Biochemist: The target is the phage-like element PBSX protein XkdM from Desulfosporosinus: MANTLTVNGTALPEPQKITNNLYMIGDSKRNAAGTMNLQYIANKRKYNIQWGTMSASQLTTVISQLKSSTPQFSLTVLDPGLAGGSYTGTFYAGDLAYDDVKIDSFGNVVFNNIKIDLIEC

The starting nanobody, numbered sequentially, is: QVQLVESGGGLVQSGDSLRLSCTASGRRLVLVIMGWYRQAPGKRRELVADIKLDGNTNYADSVKGRFTISRDNTKDTVYLQMNSLKPEDTAVYYCNADSSPFDRDYWGKGTQVTVSS

The two are predicted to dock like this:
């Protein structure tokens, strides 16, 4: 299980795909000579998480893990490319979206291609 | 953007039934909770019933046993079956939905329910 997501110490279901977006918060200006002046403030992460198909029950579990007494949570993402093997930070969640809804072979309502953004504070 | 549209309101007699429906459109967001609030003239808006994605329901004490909430996730639609209506049920009924743990409420424009004695 190479990609493990943990929210407030509890694992989320294994995603099909995680996209890490590392972006720099900073200010850039050109001076009178035309030279770019960069002021670095911070690097922040946004994780785009995709799961395949989920039942309403599975979605309710994911939602309850993300919905705490505060709008922010501790997220740990496994990242073997980092020296510590993971990244931990304070994040908030965007909307939980899906592509379509269908009836599975057992007659259950399921949601396809579940997606969410987890955005560092 | 999610838009909620209510239907099914009207004028009825005491003891009658009505069925309200509310359909979500726009972005395909998982609607964690869908439900109904009502507001009578001069009163605060109050919860009538809500239903979670997994089917768990919650009702105001004043409507238990008379009202039934249900949802159809394949249509992004929530229903309120209102039986044994009383004049005190007269209000504007508003559909409500919550799309994520932290992205807040969506509201419909409301539908009038009037119960004459």
């Amino acid at each position: 299980m190479a990609n493990t997501l943990t929210v407030n110490g509890t694992a989320l279901p294994e995603p099909q795909k995680i996209t890490n977006n590392l972006y720099m918060i900073g200010d850039s200006k050109r001076n009178a000579a035309g030279t770019m002046n960069l002021q670095y403030i911070a690097n922040k992460r946004k994780y785009n998480i995709q799961w395949g198909t989920m039942s309403a029950s599975q979605l309710t579990t994911v939602i309850s893990q993300l919905k705490s007494s505060t709008p922010q949570f501790s997220l740990t993402v496994l990242d073997p490319g980092l020296a510590g093997g993971s990244y931990t930070g304070t994040f908030y969640a965007g909307d939980l979206a899906y592509d379509d809804v269908k009836i599975d072979s057992f007659g259950n309502v399921v949601f396809n291609n579940i997606k969410i953004d987890l955005i560092e504070c | 953007q999610v838009q909620l549209v209510e239907s099914g309101g009207g004028l009825v007699q005491s003891g009658d039934s009505l069925r309200l429906s509310c359909t979500a459109s726009g972005r395909r967001l998982v609607l964690v909770i869908m439900g109904w609030y009502r507001q009578a003239p001069g009163k605060r808006r109050e919860l009538v019933a809500d239903i979670k994605l997994d089917g768990n329901t919650n009702y105001a004490d004043s409507v238990k046993g008379r009202f039934t909430i249900s949802r159809d996730n394949t249509k992004d639609t929530v229903y309120l079956q209102m039986n044994s209506l009383k004049p005190e049920d007269t209000a504007v009924y508003y559909c409500n939905a919550d799309s994520s743990p932290f992205d807040r409420d969506y509201w419909g424009k409301g539908t009038q329910v009037t119960v004459s004695s």

Structural biologist: Every structure and binding outcome here comes from computation rather than experiment.

Biochemist: The first step is R27Y+S100E. Binder R27 forms a salt bridge with target D95, and binder S100 rests against the same aspartate. Does the variant bind less well than the start?

Structural biologist: Yes, far less well by prediction, with no reliable binding pose. Removing a positive partner for D95 while adding a negative charge nearby probably creates an electrostatic mismatch.

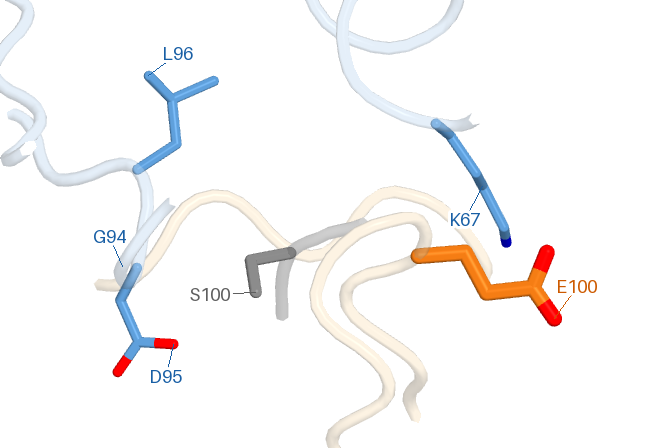
S100E overlaid on the earlier pose near target K67 and D95, with the old side chain gray, the new one orange and target residues blue. The close-ups each come from a single predicted structure, whose polar contacts are dashed; some don't hold up in repeat predictions, and the text doesn't count them.

Biochemist: Next is L53F+S100A. Binder L53, in CDR2, touches target A56, L59 and F111, while S100 touches target D95. Good idea or bad?

Structural biologist: Good: predicted affinity rises, making this the best design so far. F53 keeps those partners, and its larger ring may fill the hydrophobic patch better. A100 meets target I63 and hydrogen-bonds backbone to backbone with target L96, so either change could contribute.

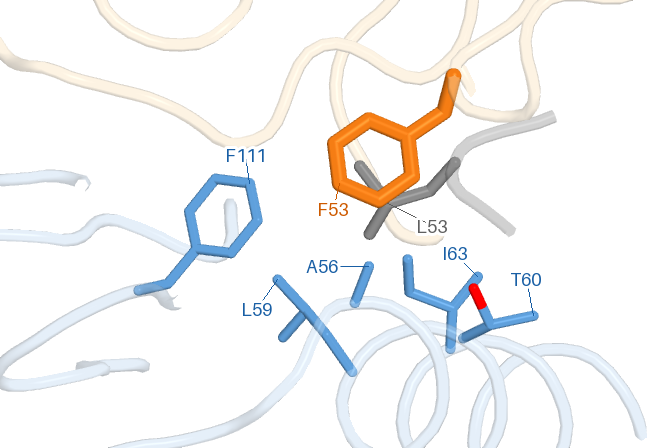
L53F beside target A56, L59 and F111.

Biochemist: Binder S99 and Y106, in CDR3, both hydrogen-bond to target D95. Explain what S99Y+Y106A does.

Structural biologist: It greatly impairs predicted binding, leaving no dependable pose. Alanine cannot replace the lost hydroxyl, and tyrosine may be too bulky at 99.

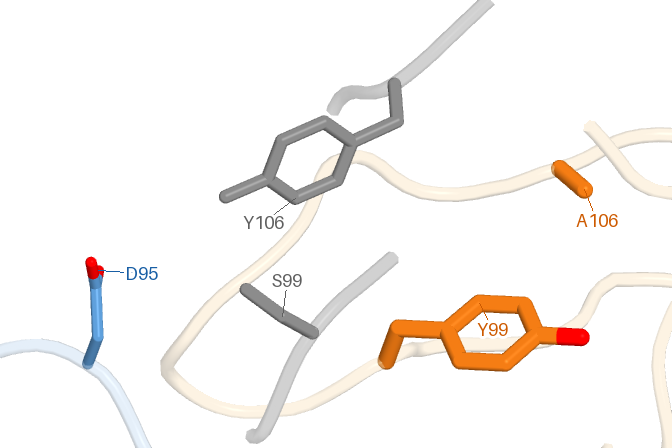
S99Y and Y106A around target D95.

Biochemist: Binder A100 contacts target I63 and L96, and Y106 bonds to target D95. Is A100S+Y106N predicted to bind more strongly?

Structural biologist: Yes, much more strongly, so we keep both. S100 only grazes target K67 and N106 has no lasting contact, which explains little. Elsewhere, binder V30 and F53 gain target I63, and V32 gains target K67, so the binder may seat better. Evidently Y106's hydrogen bond is dispensable.

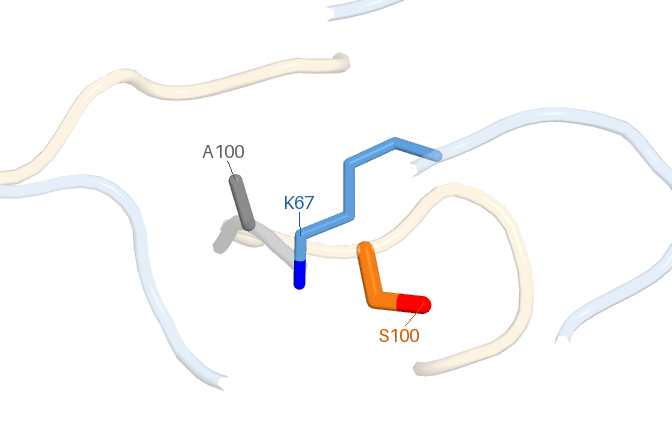
A100S near target K67, with the old binder overlaid on the new pose.

Biochemist: Binder F53 now touches target L59, I63 and F111, and F102 lies against target S68, S69 and P71. Does F53L+F102I bind less well than the best design so far?

Structural biologist: Yes, predicted binding falls sharply. L53 no longer reaches target I63, and I102 shifts to target G94. Binder V30 and V32 also lose their recent gains, suggesting that the smaller side chains alter the seating.

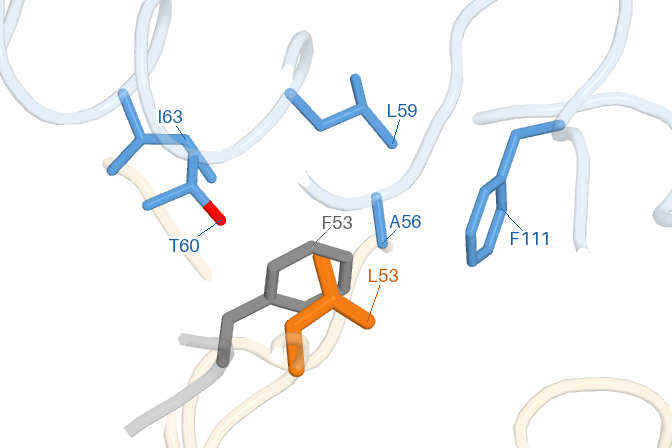
F53L among target L59, I63 and F111.

Biochemist: What about L29I+P101T? Binder L29, in CDR1, sits against target D95 and A97, and P101 against target K67. Good or bad?

Structural biologist: Bad: expected binding drops steeply, and the pose becomes uncertain. Isoleucine branches closer to the backbone and threonine lacks proline's rigidity, so either might distort its loop.

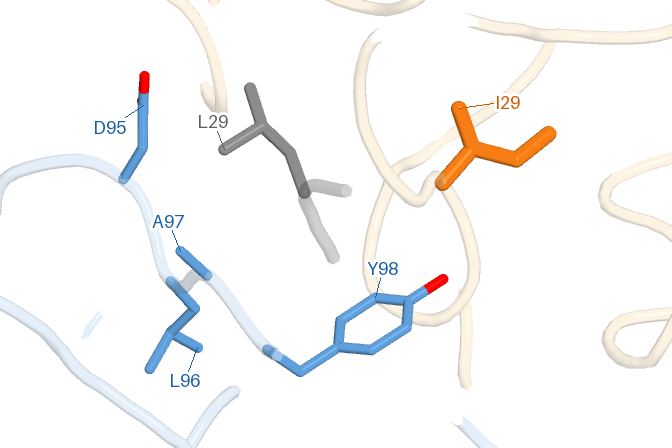
L29I overlaid on the earlier pose beside target D95 and A97.

Biochemist: Explain F53L+F102L, which replaces the binder's ring on target L59, I63 and F111 and its ring on target S68, S69 and P71.

Structural biologist: It badly weakens modelled binding. L53 again misses target I63, and L102 finds no stable partner. The same supporting contacts disappear as with F53L+F102I, which casts suspicion on the shared F53L.

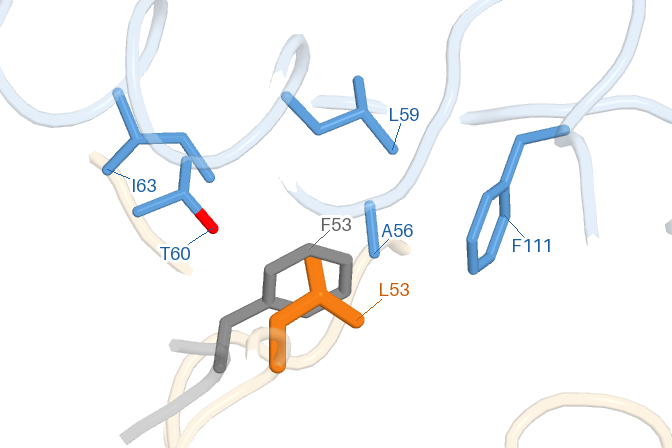
F53L next to target A56, L59, I63 and F111.

Biochemist: L29I+F102Y alters the binder's contacts with target D95 and A97 and with the target's S68 to P71 loop. Is it predicted to bind more strongly?

Structural biologist: No, far more weakly, with no convincing pose. Tyrosine adds only a hydroxyl, and L29I recurs from another unsettled variant, so I suspect position 29 without being able to isolate it.

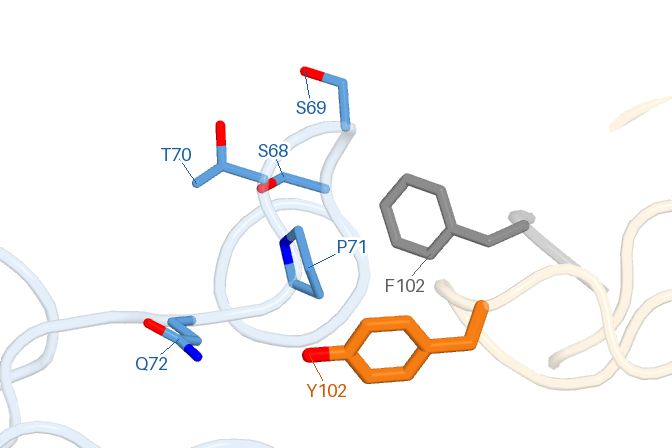
F102Y overlaid on the earlier pose near target S68, S69 and P71.

Biochemist: Binder V30 touches target L59, I63, L96 and Y98, and F102 still lies on target S68, S69 and P71. Does V30I+F102D bind less well?

Structural biologist: No, it is predicted to bind better and becomes the best design so far. I30 trades target L59 for F111 while keeping its backbone bond to L96. D102 hydrogen-bonds to target S69, and binder S100 now bonds to target K67. Plausibly the extra carbon suits the hydrophobic patch and aspartate suits the polar loop.

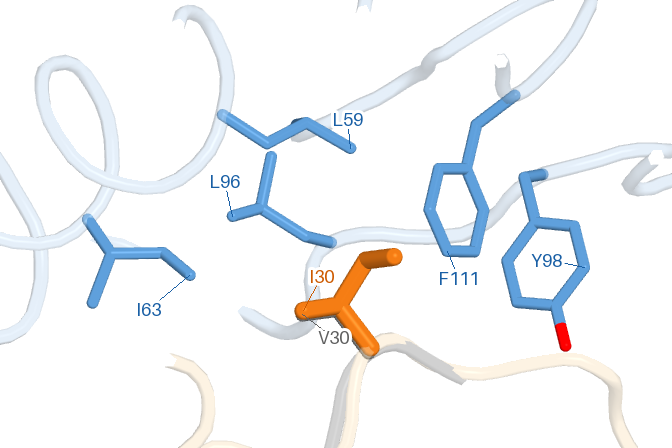
V30I among target L59, I63, L96, Y98 and F111.

Biochemist: Binder R28 lies along target Y98 and D99, hydrogen-bonding to their backbone, while P101 touches target K67 and S68. Is R28S+P101E a good idea?

Structural biologist: No, predicted affinity plunges, and no trustworthy pose emerges. Serine could keep a backbone bond but hardly arginine's long contact surface. Losing proline may also loosen CDR3.

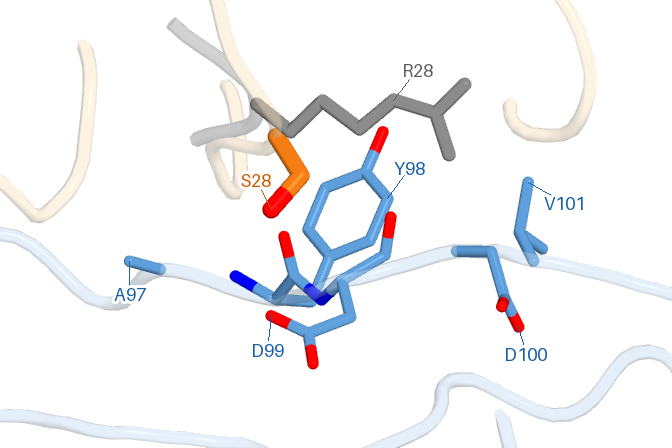
R28S overlaid on the earlier pose beside target Y98 and D99.

Biochemist: Binder I30 contacts target I63, L96, Y98 and F111, and D102 bonds to target S69. Explain what I30L+D102E does.

Structural biologist: It impairs computed binding. L30 exchanges target I63 for L59, and E102 touches target S69 without the hydrogen bond. Binder S99 also loses its backbone bond to target K67. The chemistry is conserved, so branching and length probably matter.

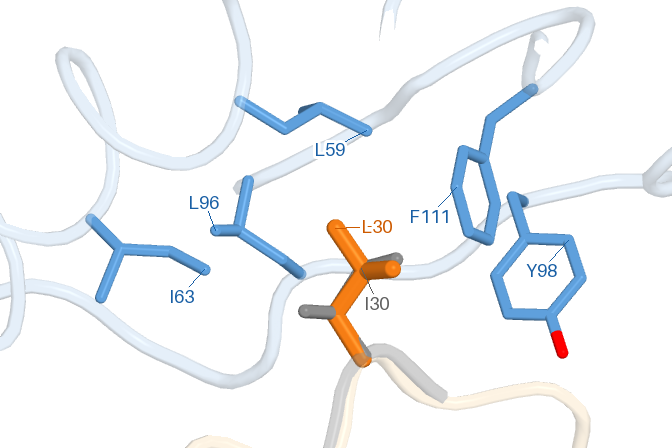
I30L beside target L59, I63 and F111.

Biochemist: Binder V32 touches target I63 and K67, and F53 covers target A56, L59, I63 and F111. Is V32T+F53L predicted to bind more strongly?

Structural biologist: No, much more weakly. T32 keeps only target I63, which binder L53 and I30 both lose. A polar threonine and a shorter-reaching leucine likely cover that hydrophobic spot poorly.

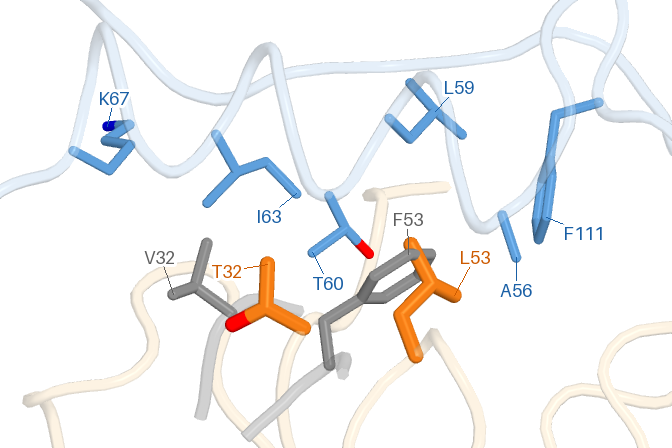
V32T and F53L around target I63, K67 and F111.

Biochemist: Binder S99 hydrogen-bonds to target D95 and K67, and S100 to target K67. Does S99K+S100W bind less well?

Structural biologist: Yes, far less well in the prediction, although K99 forms a salt bridge with target D95. W100 merely leans on target K67, both hydrogen bonds to that lysine vanish, and binder D102 loses its bond to target S69. The bulk probably disrupts a network that small serines support.

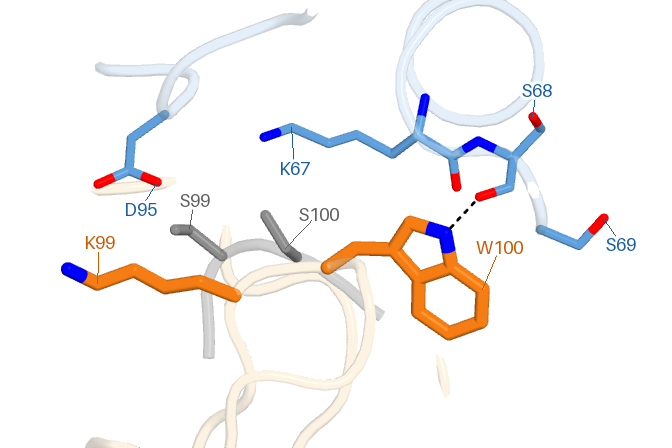
S99K and S100W near target K67, S69 and D95.

Biochemist: Now L29M+F53L, where binder L29 touches target D95 and A97, and F53 the patch around target I63 and F111. Good or bad?

Structural biologist: Bad: expected affinity falls a long way, with no clear pose. The other F53L variants keep a pose, so flexible methionine may add a problem of its own.

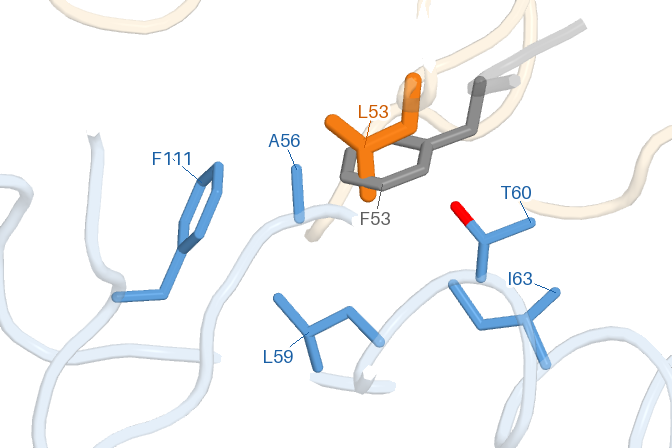
F53L facing target L59, I63 and F111.

Biochemist: Explain L29I+F53Y, which changes those same binder contacts, at target D95 and A97 and at the hydrophobic patch.

Structural biologist: It severely impairs predicted binding, and the placement is unresolved. A hydroxyl could be costly to bury there, but L29I confounds that reading.

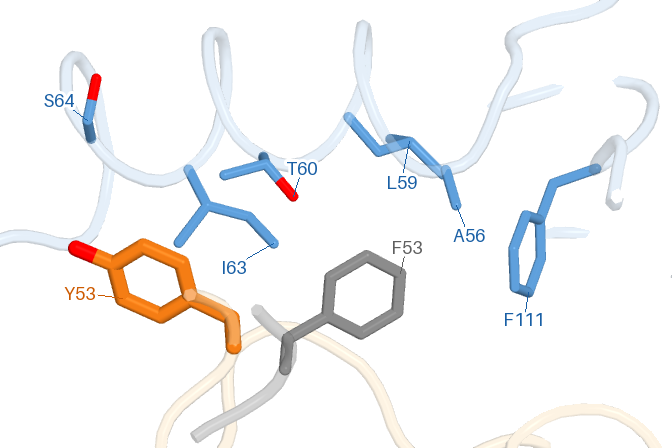
F53Y overlaid on the earlier pose near target L59, I63, S64 and F111.

Biochemist: With binder L29 on target D95 and A97, and S100 bonded to target K67, is L29I+S100M predicted to bind more strongly?

Structural biologist: No, far more weakly, again without a credible pose. Methionine lacks serine's hydroxyl, though every variant that replaces L29 ends up like this, whatever accompanies it.

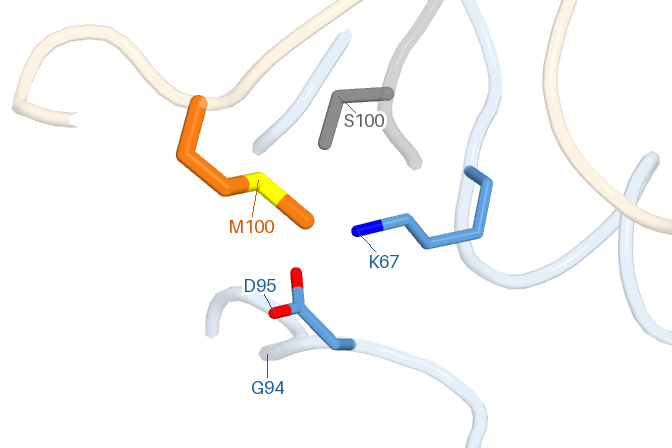
S100M overlaid on the earlier pose near target K67 and D95.

Biochemist: Which design is best overall?

Structural biologist: The one carrying V30I+L53F+F102D+Y106N, with a confidently modelled interface and far better predicted binding than the start: QVQLVESGGGLVQSGDSLRLSCTASGRRLILVIMGWYRQAPGKRRELVADIKFDGNTNYADSVKGRFTISRDNTKDTVYLQMNSLKPEDTAVYYCNADSSPDDRDNWGKGTQVTVSS

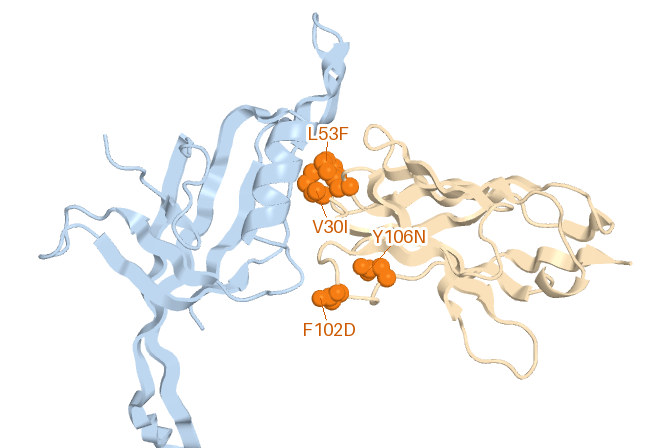
The final complex, with the target pale blue, the binder pale orange and side chains that differ from the start as orange spheres.

Biochemist: So what does this target want from a binder?

Structural biologist: The predictions favor hydrophobic coverage of target L59, I63, L96 and F111, supplied by binder I30, V32 and F53, with contact to I63 a recurring sign of the better designs. Along the target's D95 to D99 stretch, they favor keeping R27 for its salt bridge, R28 and I30 for their backbone bonds, and leucine at 29. Around target K67 to S69, they favor a compact, largely polar CDR3: serines at 99 and 100, proline at 101 and aspartate at 102.

They disfavor replacing binder L29 or P101, returning to leucine at 53, adding bulk at 99 or 100, and placing an acid beside target D95. Since the changes all come in pairs, these preferences remain inferences, best supported where the same pattern recurs, as at binder positions 29 and 53.